The nanobody covered a surface of the STAS domain-containing protein from Actinocrinis where helices, rich in leucine and alanine, met loops bearing small, polar and charged residues. No binder described here was made or assayed, and all structures and effects on binding were computed.

The target sequence was: MSGSTRKDTLVLTTTNEPPGLSVSGVLDIPDVDAFSLALHEAATRVEGNVSVDLSGLRAACAEGLLAMVNAARRLASEDRQLIARSLSTPQRQLLKLAGWDRAPGLVVAE

The starting nanobody was: DVQLVESGGGLVQPGGSLRLSCAASESLRNILLVAWYRQGPGEQRELVAVIFIGADPGYADSVKGRFTISRDNAKNMVYLLMSNLRPEDTAVYYCNRGEMGPWGQGTQVTVSS

The two are predicted to dock like this:
């Protein structure tokens, strides 16, 4: 039974050192709009790169990962990068097979 | 909740072919990605292939050139066509929308002479 996993709250926290966002919990389809907005707000708060700490992210739908990739593409048009930190091994593999790890503006880091 | 149910596994000789099916309980048009995973005895689950709306599929290096993933939106089905099967392809195969629980029961593929 997966009821508790589906009830895990996505928690999005603004970070300042480095500037960006910290993500924890489960990122499912109903959360994607809130996640996209948080990424946009983090990008407008600063002029440089945006760091996204994913160490607390226990599961993410593909739509959520794509939202992050699209935020990176938008930053690339401004010569900025989205630095995705601590993606899990399965999430990294998914990005690789999707070709998203090579998206302009995205840096996949530890 | 979208339910994904695997089927089509079986016993096959090395060099043989098998087609796995993944049936979705809702329209595939609302699902960006379906992926096939496999897990051998005592091993961790590994990603095998992914298919997206409107994009080319992706494959793990271990199956590239031998496996083909496809989707039929009218039937709400995703397929994994496995050709030139090898004993190391023996595993339980699962389909999922990425790394989202819960996982189905999977479908057993056994490649043995």
């Amino acid at each position: 039974m997966s009821g508790s996993t589906r009830k895990d709250t996505l928690v999005l926290t603004t970070t300042n050192e480095p500037p960006g966002l910290s993500v924890s919990g489960v990122l499912d389809i109903p959360d994607v709009d809130a996640f996209s907005l948080a990424l946009h707000e983090a990008a407008t708060r600063v002029e440089g790169n945006v760091s996204v700490d994913l160490s607390g992210l226990r599961a993410a739908c593909a739509e959520g990962l794509l939202a992050m990739v699209n935020a990176a593409r938008r930053l690339a048009s401004e010569d900025r990068q989205l630095i995705a930190r601590s993606l899990s091994t399965p999430q990294r593999q998914l990005l690789k097979l999707a070709g998203w790890d090579r998206a302009p503006g995205l840096v996949v880091a530890e | 909740d979208v339910q994904l149910v695997e089927s089509g596994g079986g016993l096959v000789q090395p060099g043989g072919s098998l087609r796995l099916s993944c049936a979705a309980s809702e329209s595939l048009r609302n699902i960006l990605l379906v992926a096939w995973y496999r897990q051998g005895p005592g091993e961790q689950r590994e990603l095998v292939a992914v298919i997206f709306i409107g994009a080319d599929p992706g494959y793990a290096d271990s199956v590239k050139g031998r496996f083909t993933i496809s989707r039929d939106n009218a039937k709400n089905m995703v397929y994994l066509l496995m050709s030139n099967l090898r004993p190391e392809d023996t595993a339980v195969y699962y389909c999922n929308r990425g790394e989202m629980g819960p996982w189905g029961q999977g479908t057993q593929v056994t490649v043995s002479s």

Numbering ran sequentially along each chain, without an antibody scheme. At the outset, the binder's CDR1 residues Leu32 and Leu33 lay against target Ala62, with Leu32 also reaching Glu63, Leu66 and Trp100, and Leu33 reaching Leu94. Framework Leu47 covered target Gln93, Leu94 and Leu97. In CDR2, Val50 met target Leu97, and Phe52 met Ala98 and Trp100. In CDR3, Arg97 formed a salt bridge with target Asp28, Glu99 rested on Pro90, and Met100 lay along Asp28 and Ala59 to Cys61. Each mutant carried one binder mutation and was compared with the baseline, the best design up to that point.

The mutation p.Glu99Asp, in CDR3, was predicted to come out level with the baseline. The shorter acid gave up target Pro90 and formed a backbone-to-backbone hydrogen bond with target Ala60, while binder Phe52 lost touch with target Trp100. These changes may have offset one another, and the baseline was unchanged.

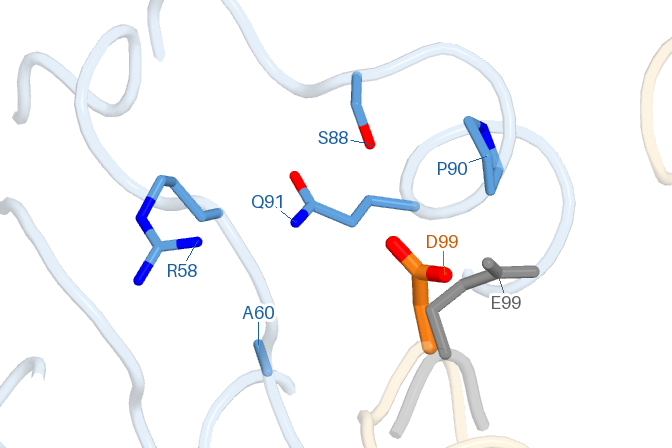
The site of p.Glu99Asp, with the old side chain in gray, the new one in orange, and target residues, including Ala60, Pro90 and Gln91, in blue. The close-ups each come from a single predicted structure, whose polar contacts are dashed; the text counts only contacts that most of the models share.

In this binder, p.Asp56Arg did not alter predicted binding. The CDR2 aspartate had no stable contact with the target, whereas the longer arginine donated a hydrogen bond to the backbone of target Ala98. Such a bond may do little more than replace one to water, and the mutation was not kept.

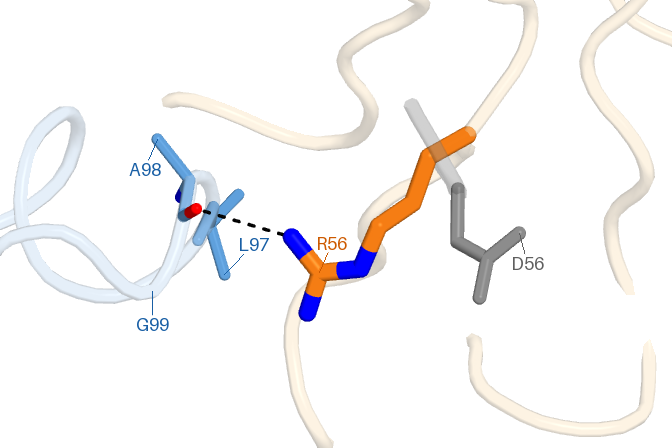
The site of p.Asp56Arg beside target Leu97, Ala98 and Gly99.

The binder carrying p.Asn30Tyr matched the baseline in modelled binding. Asparagine and tyrosine alike only grazed target Glu63, suggesting that this CDR1 position lay too far out for an aromatic ring to be useful. Asn30 was retained.

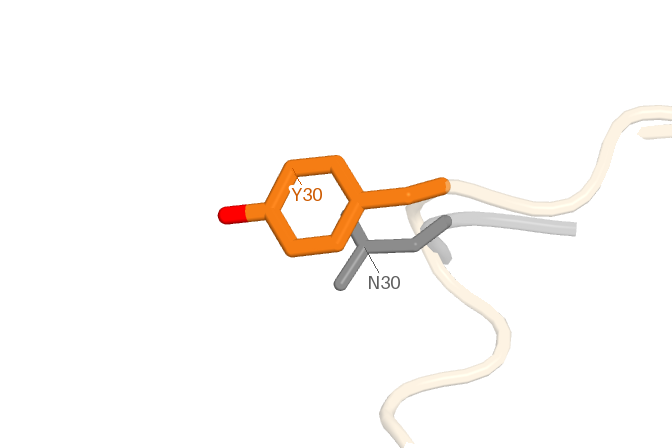
The site of p.Asn30Tyr, with no target residue near enough to be drawn.

If tested, p.Leu33Tyr was expected to fall behind the baseline. The CDR1 leucine had fitted against target Ala62 and Leu94, and with tyrosine the binder could not be placed reliably on the target. A larger, rigid ring with a polar tip probably suited this nonpolar site poorly, so Leu33 stayed.

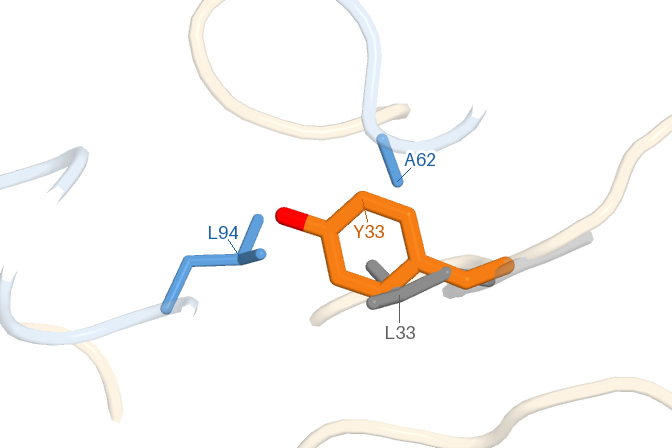
The site of p.Leu33Tyr with target Ala62 and Leu94.

At the neighbouring position, p.Leu32Ser left computed binding about the same. Serine lost the leucine's packing against target Ala62, Leu66 and Trp100, but stayed against Glu63, preserved the backbone hydrogen bond to it and added another through its hydroxyl. The polar gain may have compensated for the lost hydrophobic cover. The mutation was not adopted.

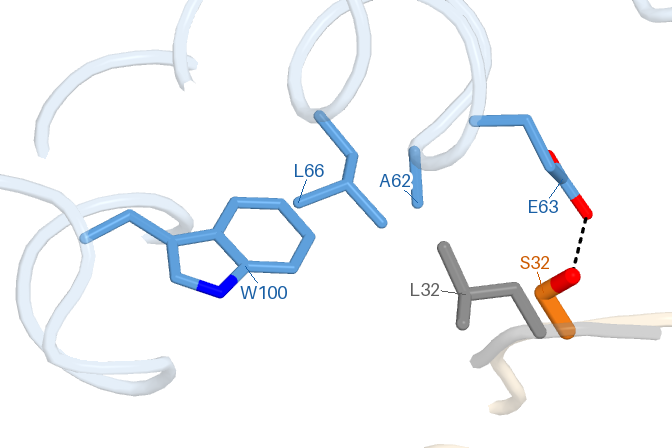
The site of p.Leu32Ser with target Ala62, Glu63, Leu66 and Trp100.

A mutant bearing p.Pro102Phe was predicted to bind about as well as the baseline. The CDR3 proline had made no lasting contact, while phenylalanine leaned on target Lys7. Binder Arg97 and Glu99 gained backbone-to-backbone hydrogen bonds with target Ala62 and Ala60, respectively, and Glu99 also bonded to Gln91. However, binder Phe52 left target Trp100, and Met100 left Ala59. With no net advantage, Pro102 remained.

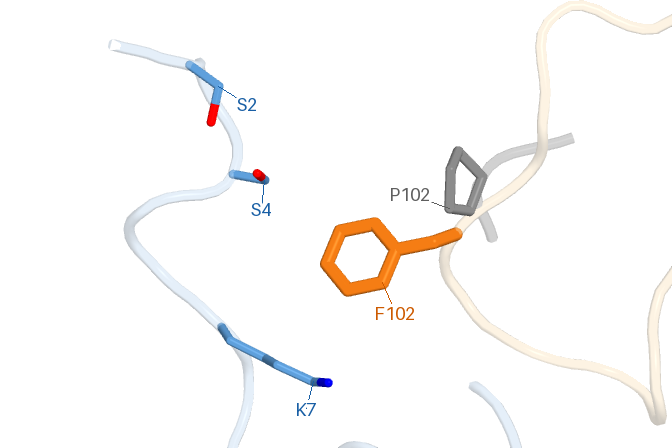
The site of p.Pro102Phe near target Ser2, Ser4 and Lys7.

The mutation p.Leu32Tyr was expected to finish even with the baseline. Tyrosine covered the same target residues as leucine, Ala62, Glu63, Leu66 and Trp100, although the backbone hydrogen bond to Glu63 disappeared. Position 32 thus appeared to accommodate uncharged side chains of very different sizes, and leucine was kept.

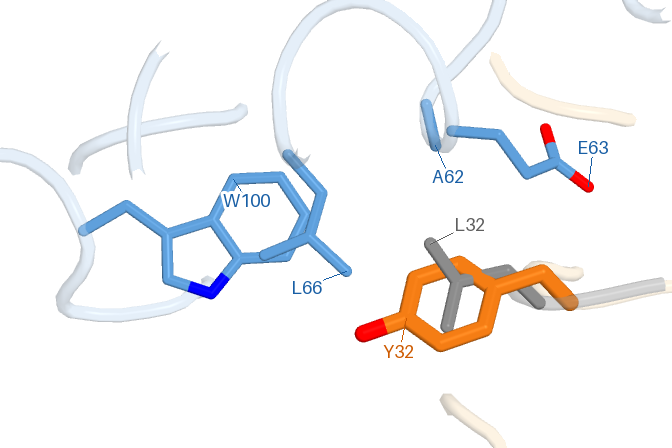
The site of p.Leu32Tyr with target Ala62, Glu63, Leu66 and Trp100.

In CDR2, p.Phe52His strengthened predicted binding. Phenylalanine had packed against target Ala98 and Trp100, and the smaller, more polar histidine kept only Trp100. Binder Arg97 and Glu99 gained backbone-to-backbone hydrogen bonds with target Ala62 and Ala60, while Leu33 moved off target Leu94. Histidine may have let the binder settle differently, but those bonds had also appeared with p.Pro102Phe without benefit, so the contacts did not fully explain the result. This mutant became the baseline.

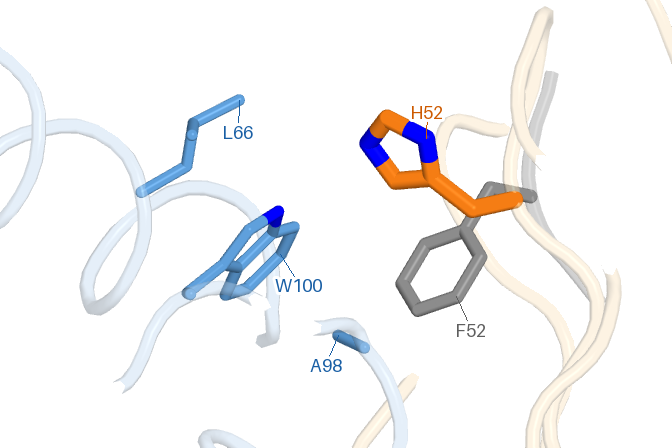
The site of p.Phe52His with target Leu66, Ala98 and Trp100.

The binder carrying p.Leu33Gly fell far short of the new baseline in modelled binding. Leu33 had by then been resting on target Ala62 and Trp100, and removing its side chain left no dependable model of the complex. Together with the tyrosine result, this suggested a need for a medium-sized hydrophobic residue. Leu33 was preserved.

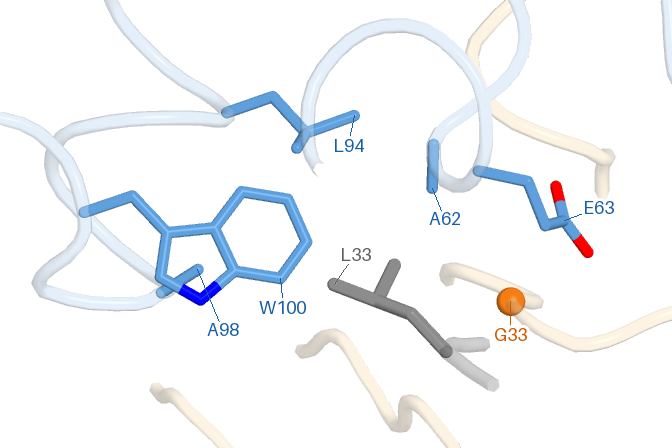
The site of p.Leu33Gly with target Ala62, Glu63, Leu94, Ala98 and Trp100.

Were it tested, p.Leu32Arg was expected to trail the baseline. Of the leucine's target partners, Ala62, Glu63, Leu66 and Trp100, arginine retained only Leu66, and it made no salt bridge with Glu63. Binder Leu33 regained target Leu94, but Glu99 lost its backbone bond to target Ala60. Arginine apparently supplied neither the packing of tyrosine nor the compensating hydrogen bond of serine, and it was discarded.

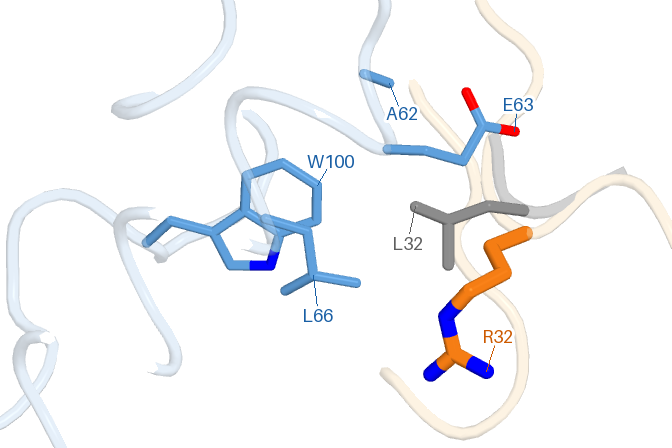
The site of p.Leu32Arg with target Ala62, Glu63, Leu66 and Trp100.

In the His52 background, p.Glu99Asp made no appreciable difference to computed binding. Aspartate preserved the backbone-to-backbone hydrogen bond with target Ala60 and again lost Pro90. The Pro90 contact therefore seemed dispensable, while the main-chain bond could be made with either acid. Glu99 stayed in the baseline.

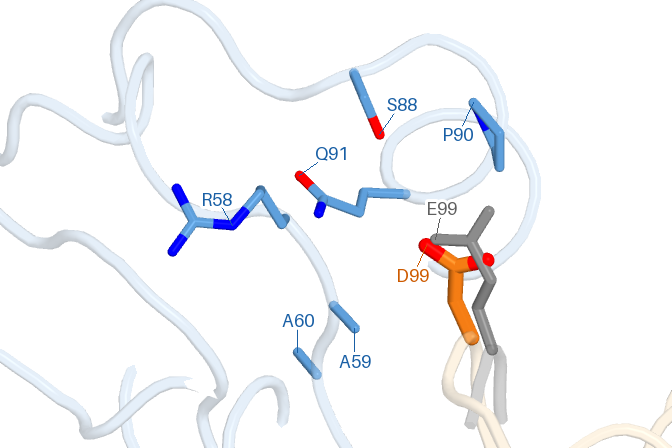
The site of p.Glu99Asp in the His52 background, with target Ala59, Ala60, Pro90 and Gln91.

A mutant with p.Val50Gly was predicted to bind much more weakly than the baseline. The CDR2 valine had packed against target Leu97, and without it no trustworthy binding arrangement emerged. Glycine probably left a hydrophobic gap and may also have loosened the binder's own strand. Val50 was retained.

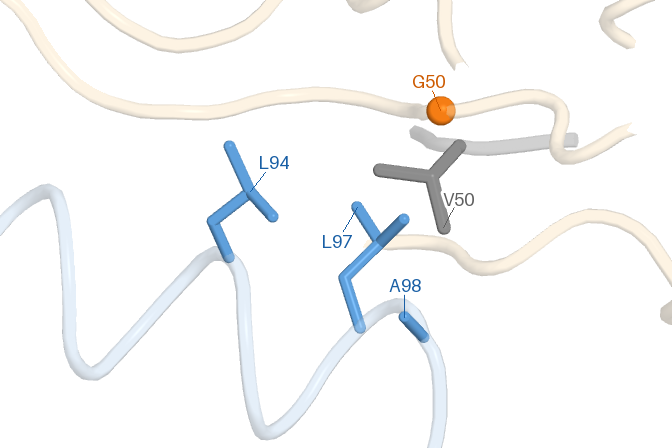
The site of p.Val50Gly with target Leu94, Leu97 and Ala98.

The mutation p.Gly58Glu was expected to come out far behind the baseline. This CDR2 glycine had only brushed target Leu97, whereas glutamate pressed against it, and binder Leu33 recovered target Leu94. The added contact did not account for the loss. Plausible causes were the cost of placing a charge against leucine, or a backbone shape that required glycine. The mutation was dropped.

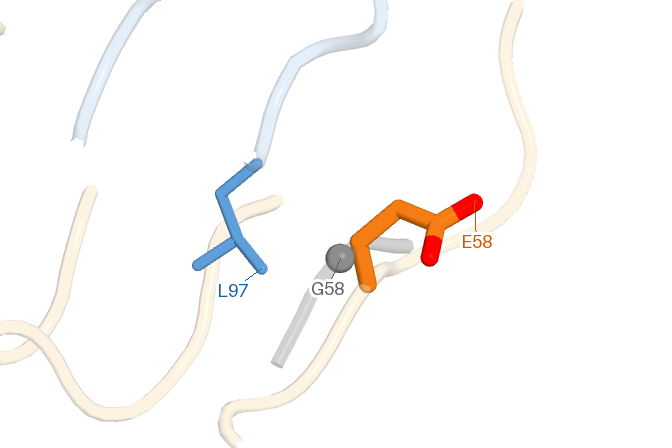
The site of p.Gly58Glu beside target Leu97.

In CDR3, p.Gly101Ile greatly increased predicted binding. Glycine had made no persistent contact, whereas isoleucine packed against target Ala59. Binder Glu99 also came to rest on Ala59 and added a side-chain hydrogen bond to the backbone of target Ala60, while Met100 withdrew from both alanines. Binder Leu33 returned to target Leu94. The branched, nonpolar side chain probably covered Ala59 well and restricted a flexible loop. This mutant became the baseline.

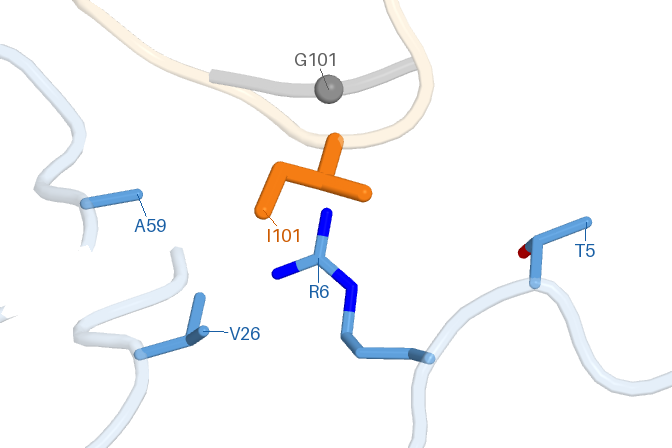
The site of p.Gly101Ile with target Thr5, Arg6, Val26 and Ala59.

The binder carrying p.Gly98Ser underperformed that baseline in modelled binding. The CDR3 glycine had lightly touched target Ala60, Ala62 and Leu94. Serine hydrogen-bonded to the Ala60 backbone and packed against Cys61, Ala62 and Leu94, but binder Glu99 lost its backbone bond to Ala60, and Ile101 lost Ala59. Even a small side chain seemed to displace the rest of the loop, so Gly98 was kept.

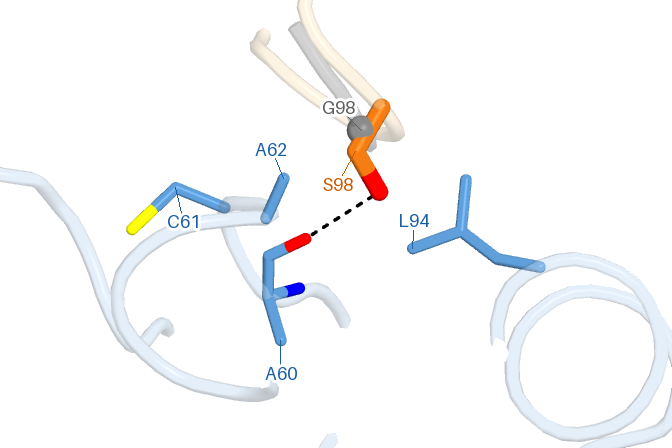
The site of p.Gly98Ser with target Ala60, Cys61, Ala62 and Leu94.

If assayed, p.Ile101Tyr was expected to rank below the baseline. Tyrosine packed against target Ala59 just as isoleucine had, so the contacts offered no explanation. A compact, branched side chain may have fitted this site or steadied the loop better than either glycine or a long aromatic one. Ile101 remained.

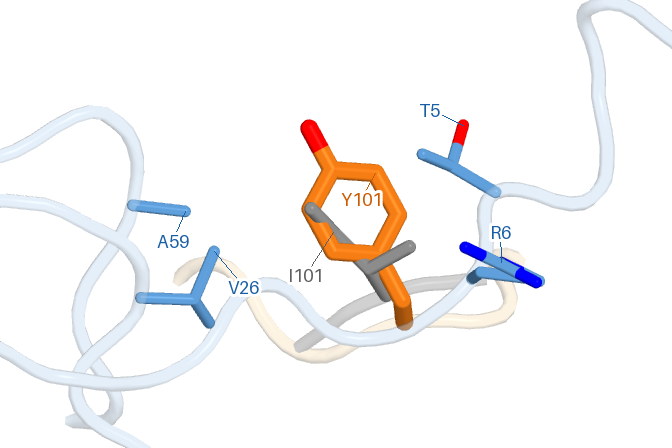
The site of p.Ile101Tyr with target Thr5, Arg6, Val26 and Ala59.

The best design overall combined p.Phe52His and p.Gly101Ile and was predicted to bind far better than the starting nanobody. Its sequence was: DVQLVESGGGLVQPGGSLRLSCAASESLRNILLVAWYRQGPGEQRELVAVIHIGADPGYADSVKGRFTISRDNAKNMVYLLMSNLRPEDTAVYYCNRGEMIPWGQGTQVTVSS

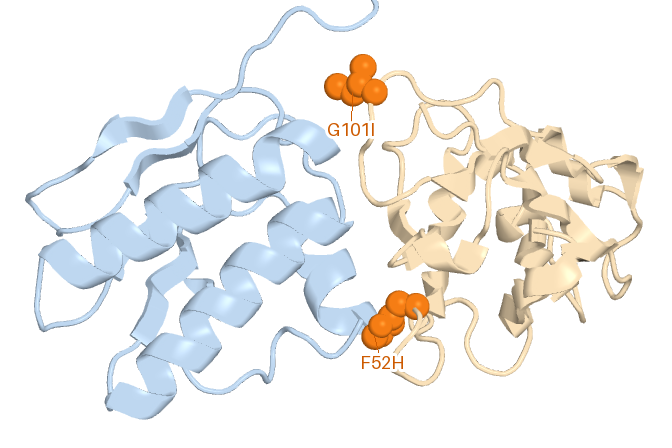
The whole final complex, with the target in pale blue, the binder in pale orange and the side chains that differed from the start as orange spheres.

In the confidently modelled final interface, binder His52 packed against target Ala98 and hydrogen-bonded to its backbone, a bond that phenylalanine's ring cannot make. Binder Arg97 now formed its salt bridge with target Glu63, and Glu99 bonded to target Gln91. Binder Arg97 and Met100 both lay against target Ile29.

For this target, the predictions favored aliphatic cover of the helical surface: binder Leu33 against target Ala62, Leu94 and Trp100, and Val50 against Leu97, alongside Leu47, which was never varied. They preferred histidine to phenylalanine at binder position 52, and isoleucine at 101 against target Ala59. They also favored glycine at binder position 98, between the backbone hydrogen bonds from Arg97 and Glu99 to target Ala62 and Ala60. Binder position 32 accepted leucine, serine or tyrosine, position 99 accepted either acid, and the changes at 30, 56 and 102 offered no advantage. The choices to avoid were glycine at 33 or 50, tyrosine at 33 or 101, arginine at 32, glutamate at 58 and serine at 98. Side chains that fitted their sites while preserving neighbouring interactions were favored over those that merely added contact.